# Reading a nanobody interface on a Mesorhizobium response regulator

The target is a response regulator from Mesorhizobium, possibly one domain of it: MKHVLVIDDDAAMRRLIAEYLTMHALKVTAVHDSKQFDYVLSRELVDLVVIDLNLGREDGLAIVRNLATKSDVPIIVISGDRLDEAEKVVALELGATDFIPKPFGMREFLARIRVALRQRISSPRTREQRSFR

The starting binder is a nanobody (VHH) of 119 residues: QVKLQESGGGLVQPGESLTLSCAVSVRISDFFSVGWYRQAPGKQREMVASILAPGSIKYLDSVKGRFTVSRDNTKNTVKLQMNSLKPEDTAIYYCNANEESDDAVYSYWGQGTQVTVSS

Modelled complex:
């Protein structure tokens, strides 16, 4: 079973995403800040990460940068401003796998998660699976 | 660590009934969403019945009127009553619970119980 880790400071959004992805047979952990985000990453296998850039006082793009330099885990970024092309470009250049502007449909969201998970499966893992593609 | 254990699966004839039970290792509060999912051979896992916090209930359209989900927070159990079973209901049935706190949501899954409806 694939595990999706979500960081978003909006409790209603964490609940909505967790319920929807659970209905589609994903294990989900949804956390409100970077401290919890880092804790889960250190303790559990995570197959995909979703980062909402709007995290109150925290810089979501810094989280993307830090994770992308340490791991090949797929990163999907969510933004509150779909007209901000600069934010999209920066997120992708920092290593995000995909960028989803708000508002978005939950069907589209799930489809993009499934695409990113399939691409990760065809790539070697960090340890034994990095010997080939 | 929350653990879920399903029971009550088995082999039945079409039109018969089964009750699945899921034991949850912690007290179930109103901030848990709980439910039953199934996976048939070669198919993706799908929601069958779910009790969403604060308490609304959803069913898969094909089981509506035949299946009933309930929970007993005092016994920490989630049940699925399955009536008028059909061969199409043959699957592994999984219990799920999502625990919400002020700052996180965690999902938990059981290992599943086989339900087989003979043709």
């Amino acid at each position: 079973m694939k595990h999706v880790l979500v960081i978003d400071d909006d409790a209603a959004m964490r609940r909505l995403i967790a319920e929807y992805l659970t209905m589609h047979a994903l294990k989900v952990t949804a956390v409100h800040d970077s401290k919890q985000f880092d804790y889960v990453l250190s303790r559990e296998l995570v197959d995909l990460v979703v980062i909402d850039l709007n995290l109150g006082r925290e810089d979501g793009l810094a989280i993307v940068r830090n994770l992308a330099t340490k791991s090949d885990v797929p990163i999907i970024v969510i933004s509150g401003d779909r007209l901000d092309e600069a934010e999209k470009v920066v997120a992708l250049e920092l290593g995000a796998t995909d960028f989803i502007p708000k508002p978005f449909g939950m069907r589209e969201f799930l489809a993009r998660i499934r695409v990113a998970l399939r691409q990760r499966i065809s790539s070697p893992r960090t340890r034994e699976q990095r010997s080939f593609r | 660590q929350v653990k879920l254990q399903e029971s009550g699966g088995g082999l039945v004839q079409p039109g018969e009934s089964l009750t699945l039970s899921c034991a949850v290792s912690v007290r179930i509060s109103d901030f848990f969403s709980v439910g039953w999912y199934r996976q048939a051979p070669g198919k993706q896992r799908e929601m069958v019945a779910s009790i969403l916090a604060p308490g609304s209930i959803k069913y898969l359209d094909s089981v509506k009127g035949r299946f009933t989900v309930s929970r007993d927070n005092t016994k920490n159990t989630v049940k699925l009553q399955m009536n008028s079973l059909k061969p199409e209901d043959t699957a592994i049935y999984y219990c799920n619970a999502n625990e919400e706190s002020d700052d996180a949501v965690y999902s938990y899954w059981g290992q599943g119980t086989q339900v087989t409806v003979s043709s």

The site spans a helical face of the target, including R14, R15, A18, E19 and T22, and the neighbouring strand from K27 to V31. The binder's CDR3 loop runs along that strand, while its framework residues Y37, R45 and W109 rest against the target's M1, T22, M23 and A25.

Numbering is sequential along each chain and follows no antibody scheme. All structures and binding effects described here are predicted by computation, not measured. Each trial makes substitutions in the binder and is compared with the incumbent, the best design so far.

## Trial 1

A53P changes a CDR2 residue that grazes the target's R15, and N98D changes a CDR3 residue hydrogen-bonded to its T22. The predicted effect is negative. No reliable pose emerges, so new contacts are unknown, but D98 may be repelled by the target's nearby E19.

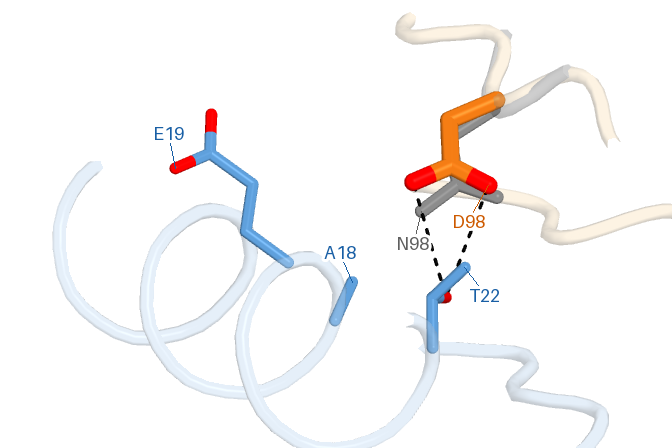
N98D near the target's A18, E19 and T22, with the old side chain gray, the new one orange and target residues blue, as in all close-ups. In every panel, a dashed line is a polar contact in that particular model; the description keeps to bonds found in a majority of the models.

## Trial 2

S33A alters a CDR1 residue without a steady target contact. D103K reverses a CDR3 charge where the binder lies against the target's H32 and hydrogen-bonds to it through the backbone. Together they have a negative predicted effect. The pose is uncertain, though lysine plausibly sits poorly near the target's positive R14.

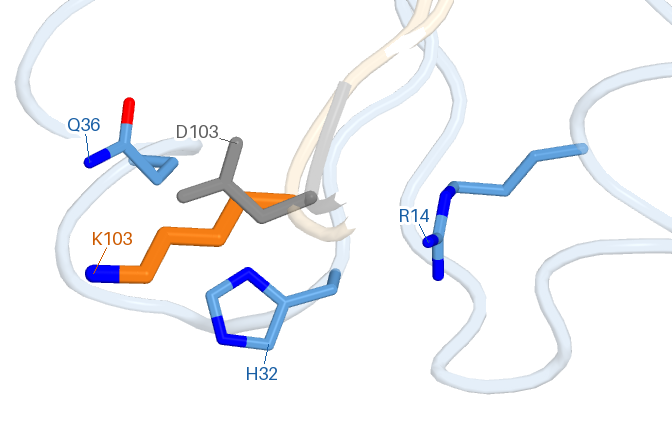
D103K with the target's R14, H32 and Q36.

## Trial 3

Y106Q replaces a CDR3 ring resting on the target's T29, and S107H enlarges its neighbour, whose backbone pairs with the target's V28. The predicted effect is strongly negative. The variant cannot be placed reliably; histidine may crowd the paired backbones, and glutamine offers less packing surface.

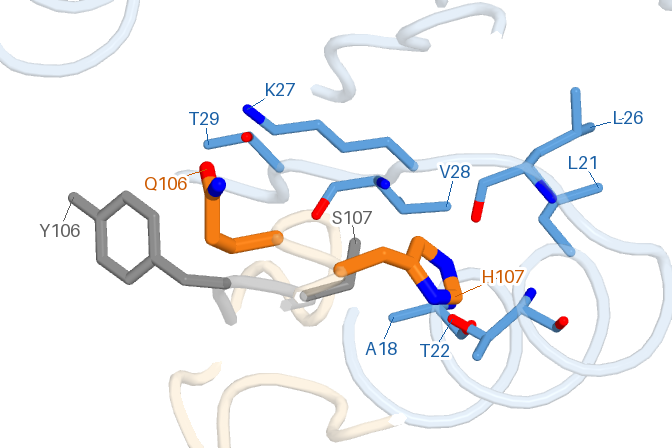
S107H and Y106Q, laid onto the incumbent's pose, with the target's T22, V28 and T29.

## Trial 4

N98Q lengthens the side chain bonded to the target's T22. V105H replaces a CDR3 valine nestled among the target's R14, R15, A18 and A30, with its backbone bonded to A30. Here the predicted effect is negative. The binding geometry is unresolved, but a polar ring may not fit the valine's niche.

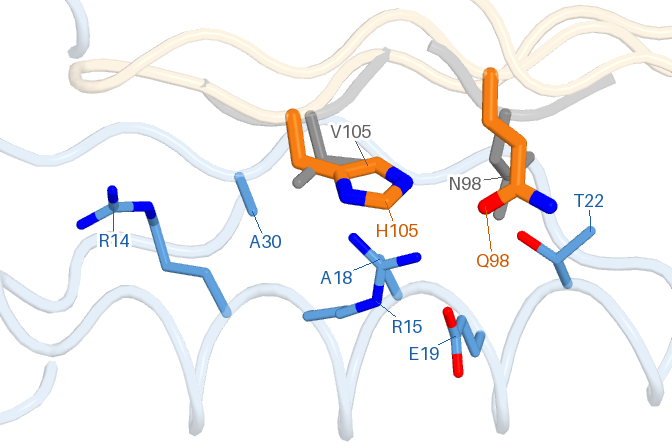
V105H and N98Q with the target's R14, R15, A18, T22 and A30.

## Trial 5

L52G removes a CDR2 side chain that brushes the target's E19, while D103Y puts a ring where aspartate meets its H32. For this pair, the predicted effect is negative. With no dependable pose, the loss of an acid near the target's R14 is only a candidate explanation.

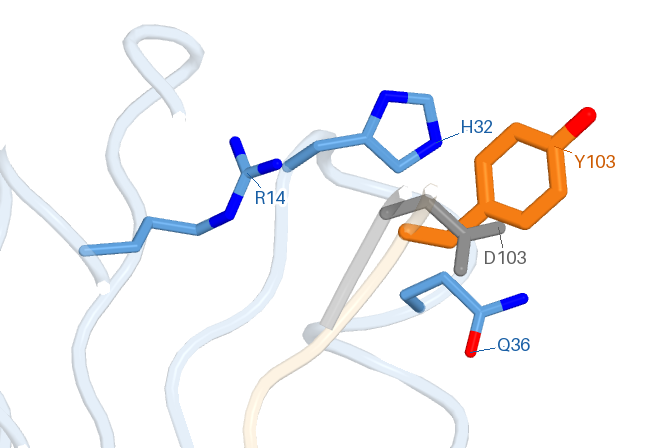
D103Y beside the target's R14, H32 and Q36.

## Trial 6

D103Y, at the contact with the target's H32, now accompanies S107V, at the backbone pairing with its V28. The predicted effect is negative and large. No trustworthy pose results. The drop exceeds that of trial 5, hinting that branched valine is awkward at 107, although L52G also differs between the trials.

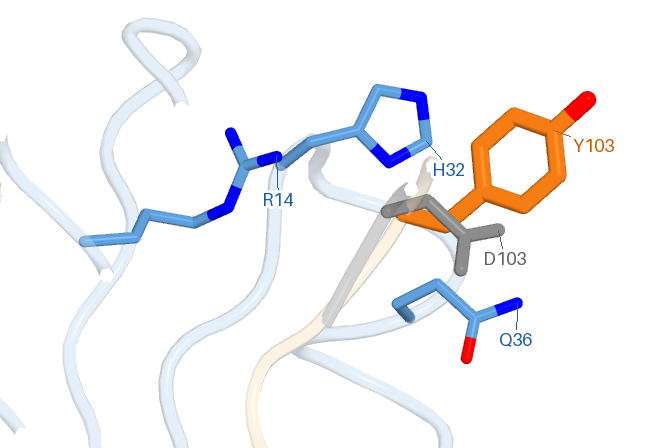
D103Y and the target's surrounding R14, H32 and Q36.

## Trial 7

Both substitutions fall in CDR2: L52R at the light contact with the target's E19, and P54V at a residue with no steady contact. Their predicted effect is strongly negative. The pose is undetermined, and the contacts do not explain the loss; removing proline might disturb the loop.

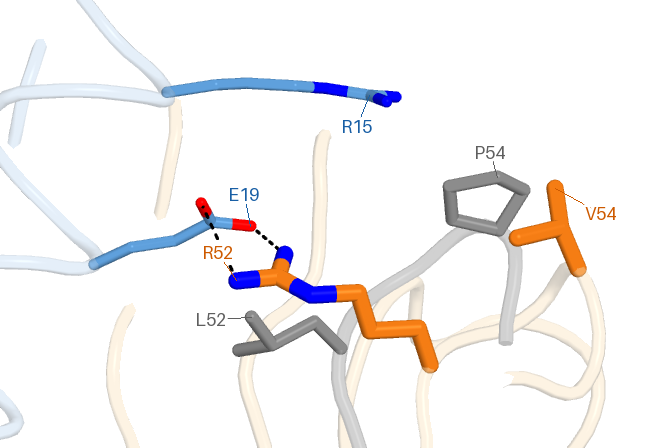
L52R and P54V with the target's R15 and E19.

## Trial 8

A53D adds an acid at the fringe of the target's R15, and Y106L replaces the ring lying on its T29. A large negative effect is predicted. There is no firm pose to inspect, but leucine may be a poor stand-in for tyrosine's flat ring and hydroxyl.

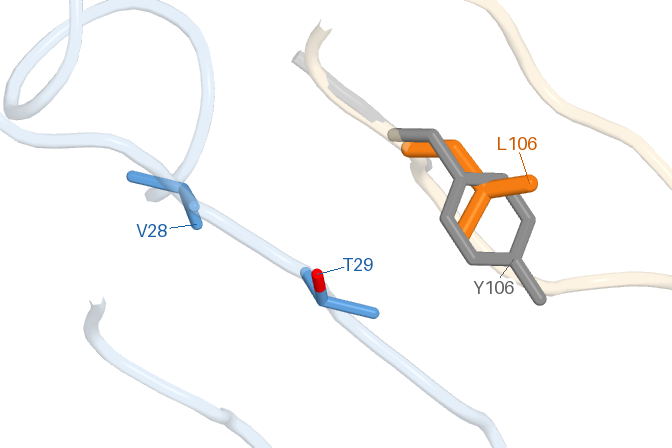
Y106L with the target's V28 and T29.

## Trial 9

E100P removes a CDR3 glutamate that lies against the target's R15 and forms a salt bridge with it. D103N neutralizes the aspartate at its H32. The predicted effect is sharply negative. Placement is uncertain, but losing two acids beside the target's arginines could be costly, and proline may distort the loop.

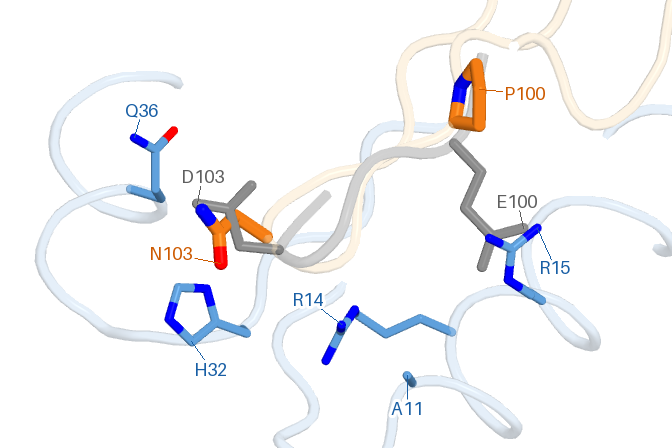
D103N and E100P with the target's R14, R15 and H32.

## Trial 10

Y106T shrinks the side chain over the target's T29, and S107Y enlarges the one at its V28. This combination has a strongly negative predicted effect. No credible pose is found. Moving the ring along by one residue probably points it elsewhere, since side chains alternate faces along a strand.

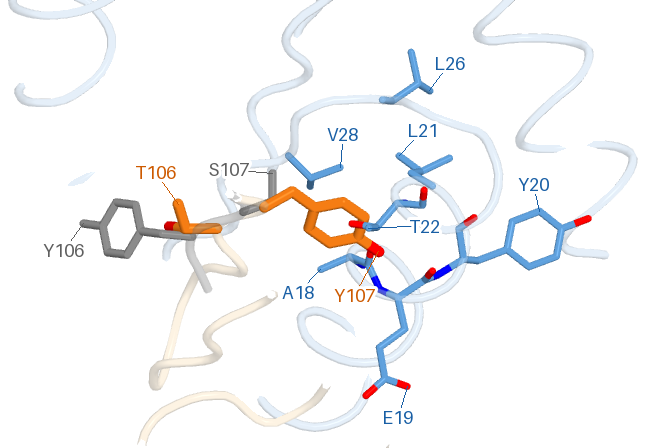
S107Y and Y106T, laid onto the incumbent's pose, with the target's A18, L21, T22 and V28.

## Trial 11

A53P, at the faint contact with the target's R15, is paired with E100V, at the salt bridge to the same arginine. The predicted effect is negative by a wide margin. The pose is unclear, but valine cannot supply the charge pairing, which may contribute.

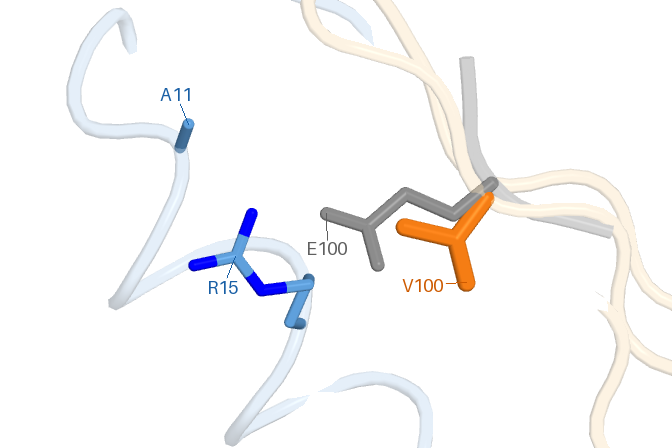
E100V with the target's A11 and R15.

## Trial 12

A53G trims the residue skimming the target's R15. V105T swaps a methyl for a hydroxyl in the niche by its A18 and A30. The predicted effect is heavily negative, and the pose is unreliable. Threonine nearly matches valine in shape, so burying a polar group may be the cost, though glycine could also loosen CDR2.

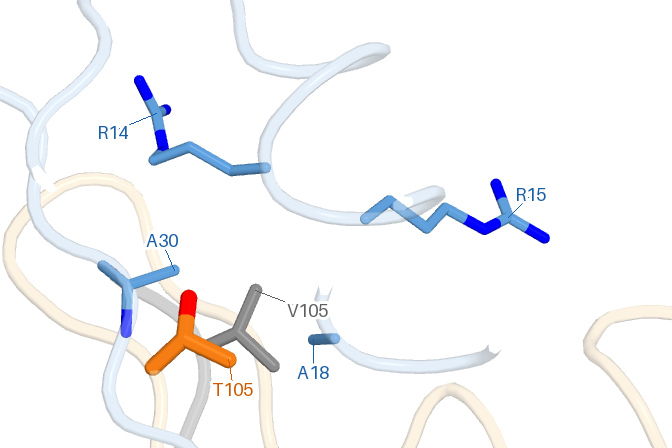
V105T, laid onto the incumbent's pose, with the target's R14, R15, A18 and A30.

## Trial 13

E100Q neutralizes the partner of the target's R15, and D103Y replaces the acid against its H32. The pair's predicted effect is negative. New contacts cannot be assigned. The loss is milder than in trial 9, perhaps because glutamine retains glutamate's shape.

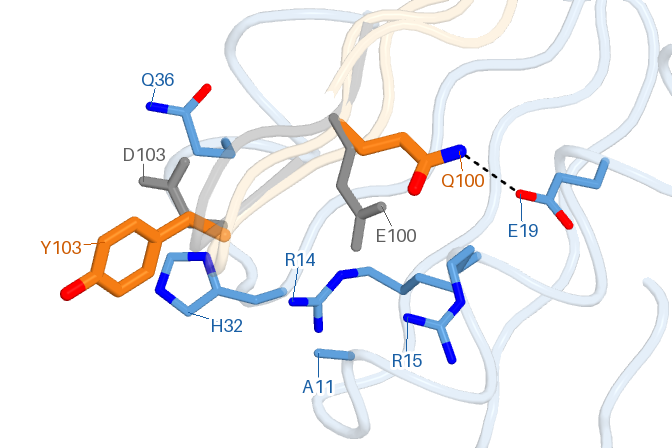
D103Y and E100Q with the target's R14, R15 and H32.

## Trial 14

D102N changes a CDR3 residue whose backbone bonds to the target's R14, and V105S shrinks the valine over its A18 and A30. Predictions show a large negative effect. The pose is unsettled, but serine would likely underfill the niche while another acid is lost.

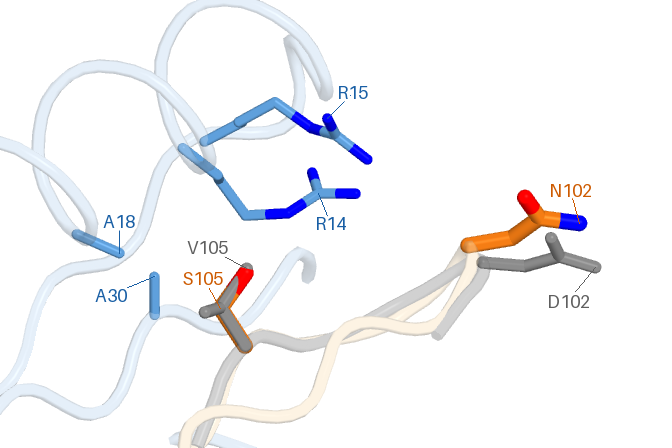
V105S and D102N with the target's R14, R15, A18 and A30.

## Trial 15

N98G deletes the side chain bonded to the target's T22, and Y106T removes the ring from its T29. The predicted effect is strongly negative. No convincing pose remains, possibly because both substitutions take away contact surface.

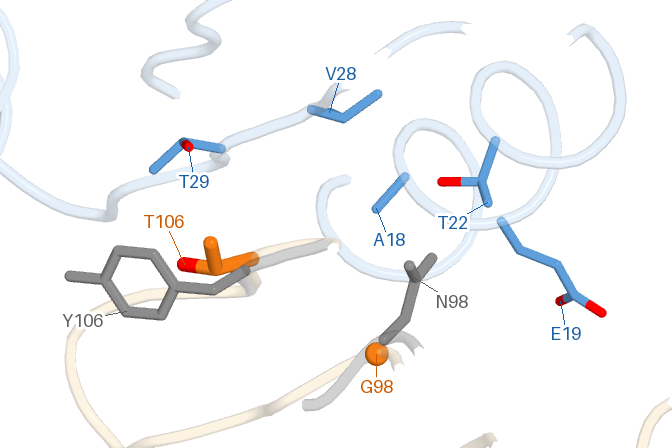
Y106T and N98G with the target's A18, E19, T22, V28 and T29.

## Trial 16

E100D shortens the acid that pairs with the target's R15, and D102W adds bulk where the backbone bonds to its R14. On predicted binding, the effect is very negative. Without a secure pose, insufficient reach at 100 cannot be separated from crowding or lost charge at 102.

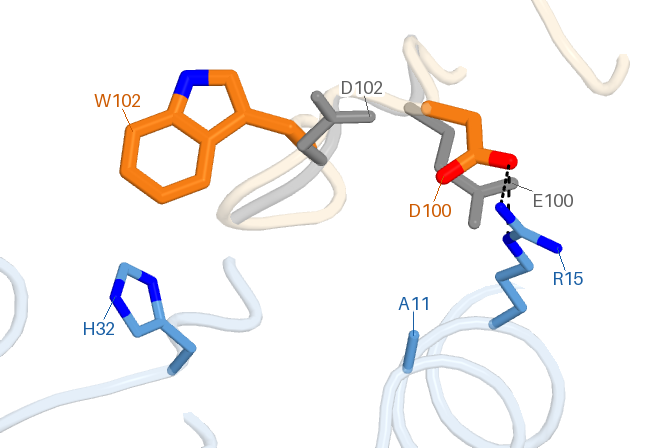
E100D and D102W with the target's A11, R15 and H32.

## Trial 17

S56G changes a CDR2 residue with no steady target contact, and N98L replaces the hydrogen bond to the target's T22 with a nonpolar side chain. The predicted effect is positive, and this variant becomes the incumbent, carrying both substitutions forward.

L98 lies against the target's E19 and T22, G56 still makes no steady contact, and E100 loses its packing against the target's R15. Covering the carbon-rich parts of this helix may be worth more than the hydrogen bond. That would fit the losses with aspartate, glutamine and glycine at 98, although no trial isolates the position.

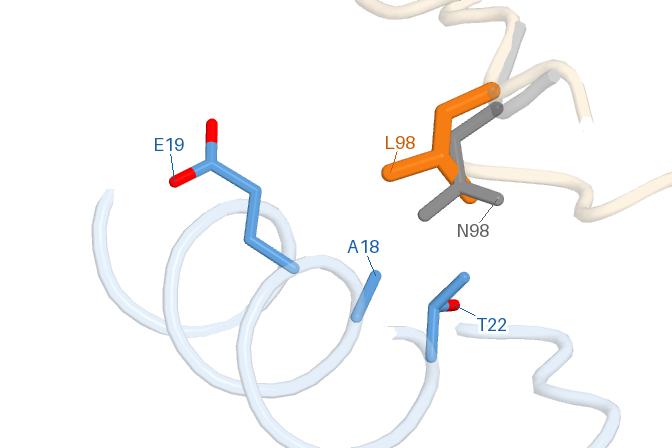
N98L with the target's A18, E19 and T22.

## Trial 18

A104L enlarges a CDR3 residue touching the target's V31. S107G removes a serine that, in the incumbent, bonds to the backbone of the target's V28 through both main chain and side chain. Their predicted effect is positive, and both are kept.

L104 reaches the target's Q36 as well as V31. G107 retains the backbone pairing with V28 and adds a backbone hydrogen bond to the target's K27. Elsewhere, E100 regains its packing with R15, D103 gains a salt bridge with R14, and V105 gains packing against A30. Leucine probably fills spare space, while glycine may let the strands settle closer, consistent with the large losses whenever 107 was enlarged. The credit cannot be divided.

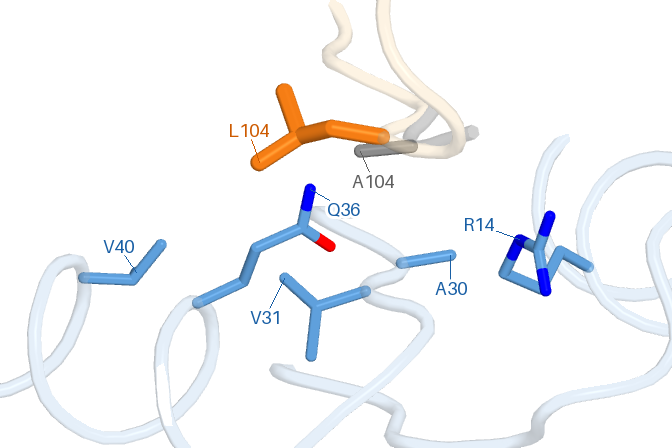
A104L with the target's R14, A30, V31, Q36 and V40.

## What this target wants

The best design overall carries S56G, N98L, A104L and S107G: QVKLQESGGGLVQPGESLTLSCAVSVRISDFFSVGWYRQAPGKQREMVASILAPGGIKYLDSVKGRFTVSRDNTKNTVKLQMNSLKPEDTAIYYCNALEESDDLVYGYWGQGTQVTVSS

Its predicted binding is far better than that of the start, though the modelled interface is only moderately confident.

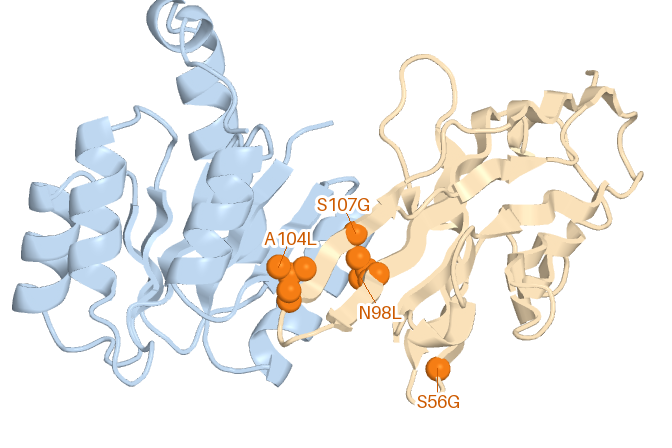
The whole final complex, with the target pale blue, the binder pale orange and side chains that differ from the start as orange spheres.

The predictions favor a CDR3 that pairs its backbone with the target's strand, through V105 to A30 and G107 to V28. Along it they favor leucine at 104 over the target's V31 and Q36, a compact nonpolar valine at 105, and a minimal residue at 107. They also favor tyrosine at 106, which finally lies against the target's K27, T29 and E44 and hydrogen-bonds to K27 and E44.

On the helical face, they favor leucine at 98 across the target's A18, E19 and T22, with the acids E100 and D103 facing its R14 and R15. The binder's F32, Y37, R45, L52 and W109 complete the packing.

The predictions disfavor bulk at 107, polar residues at 105, replacing Y106, and altering the acids at 100, 102 and 103. Because every substitution was tried in a pair, these preferences remain inferences from combinations.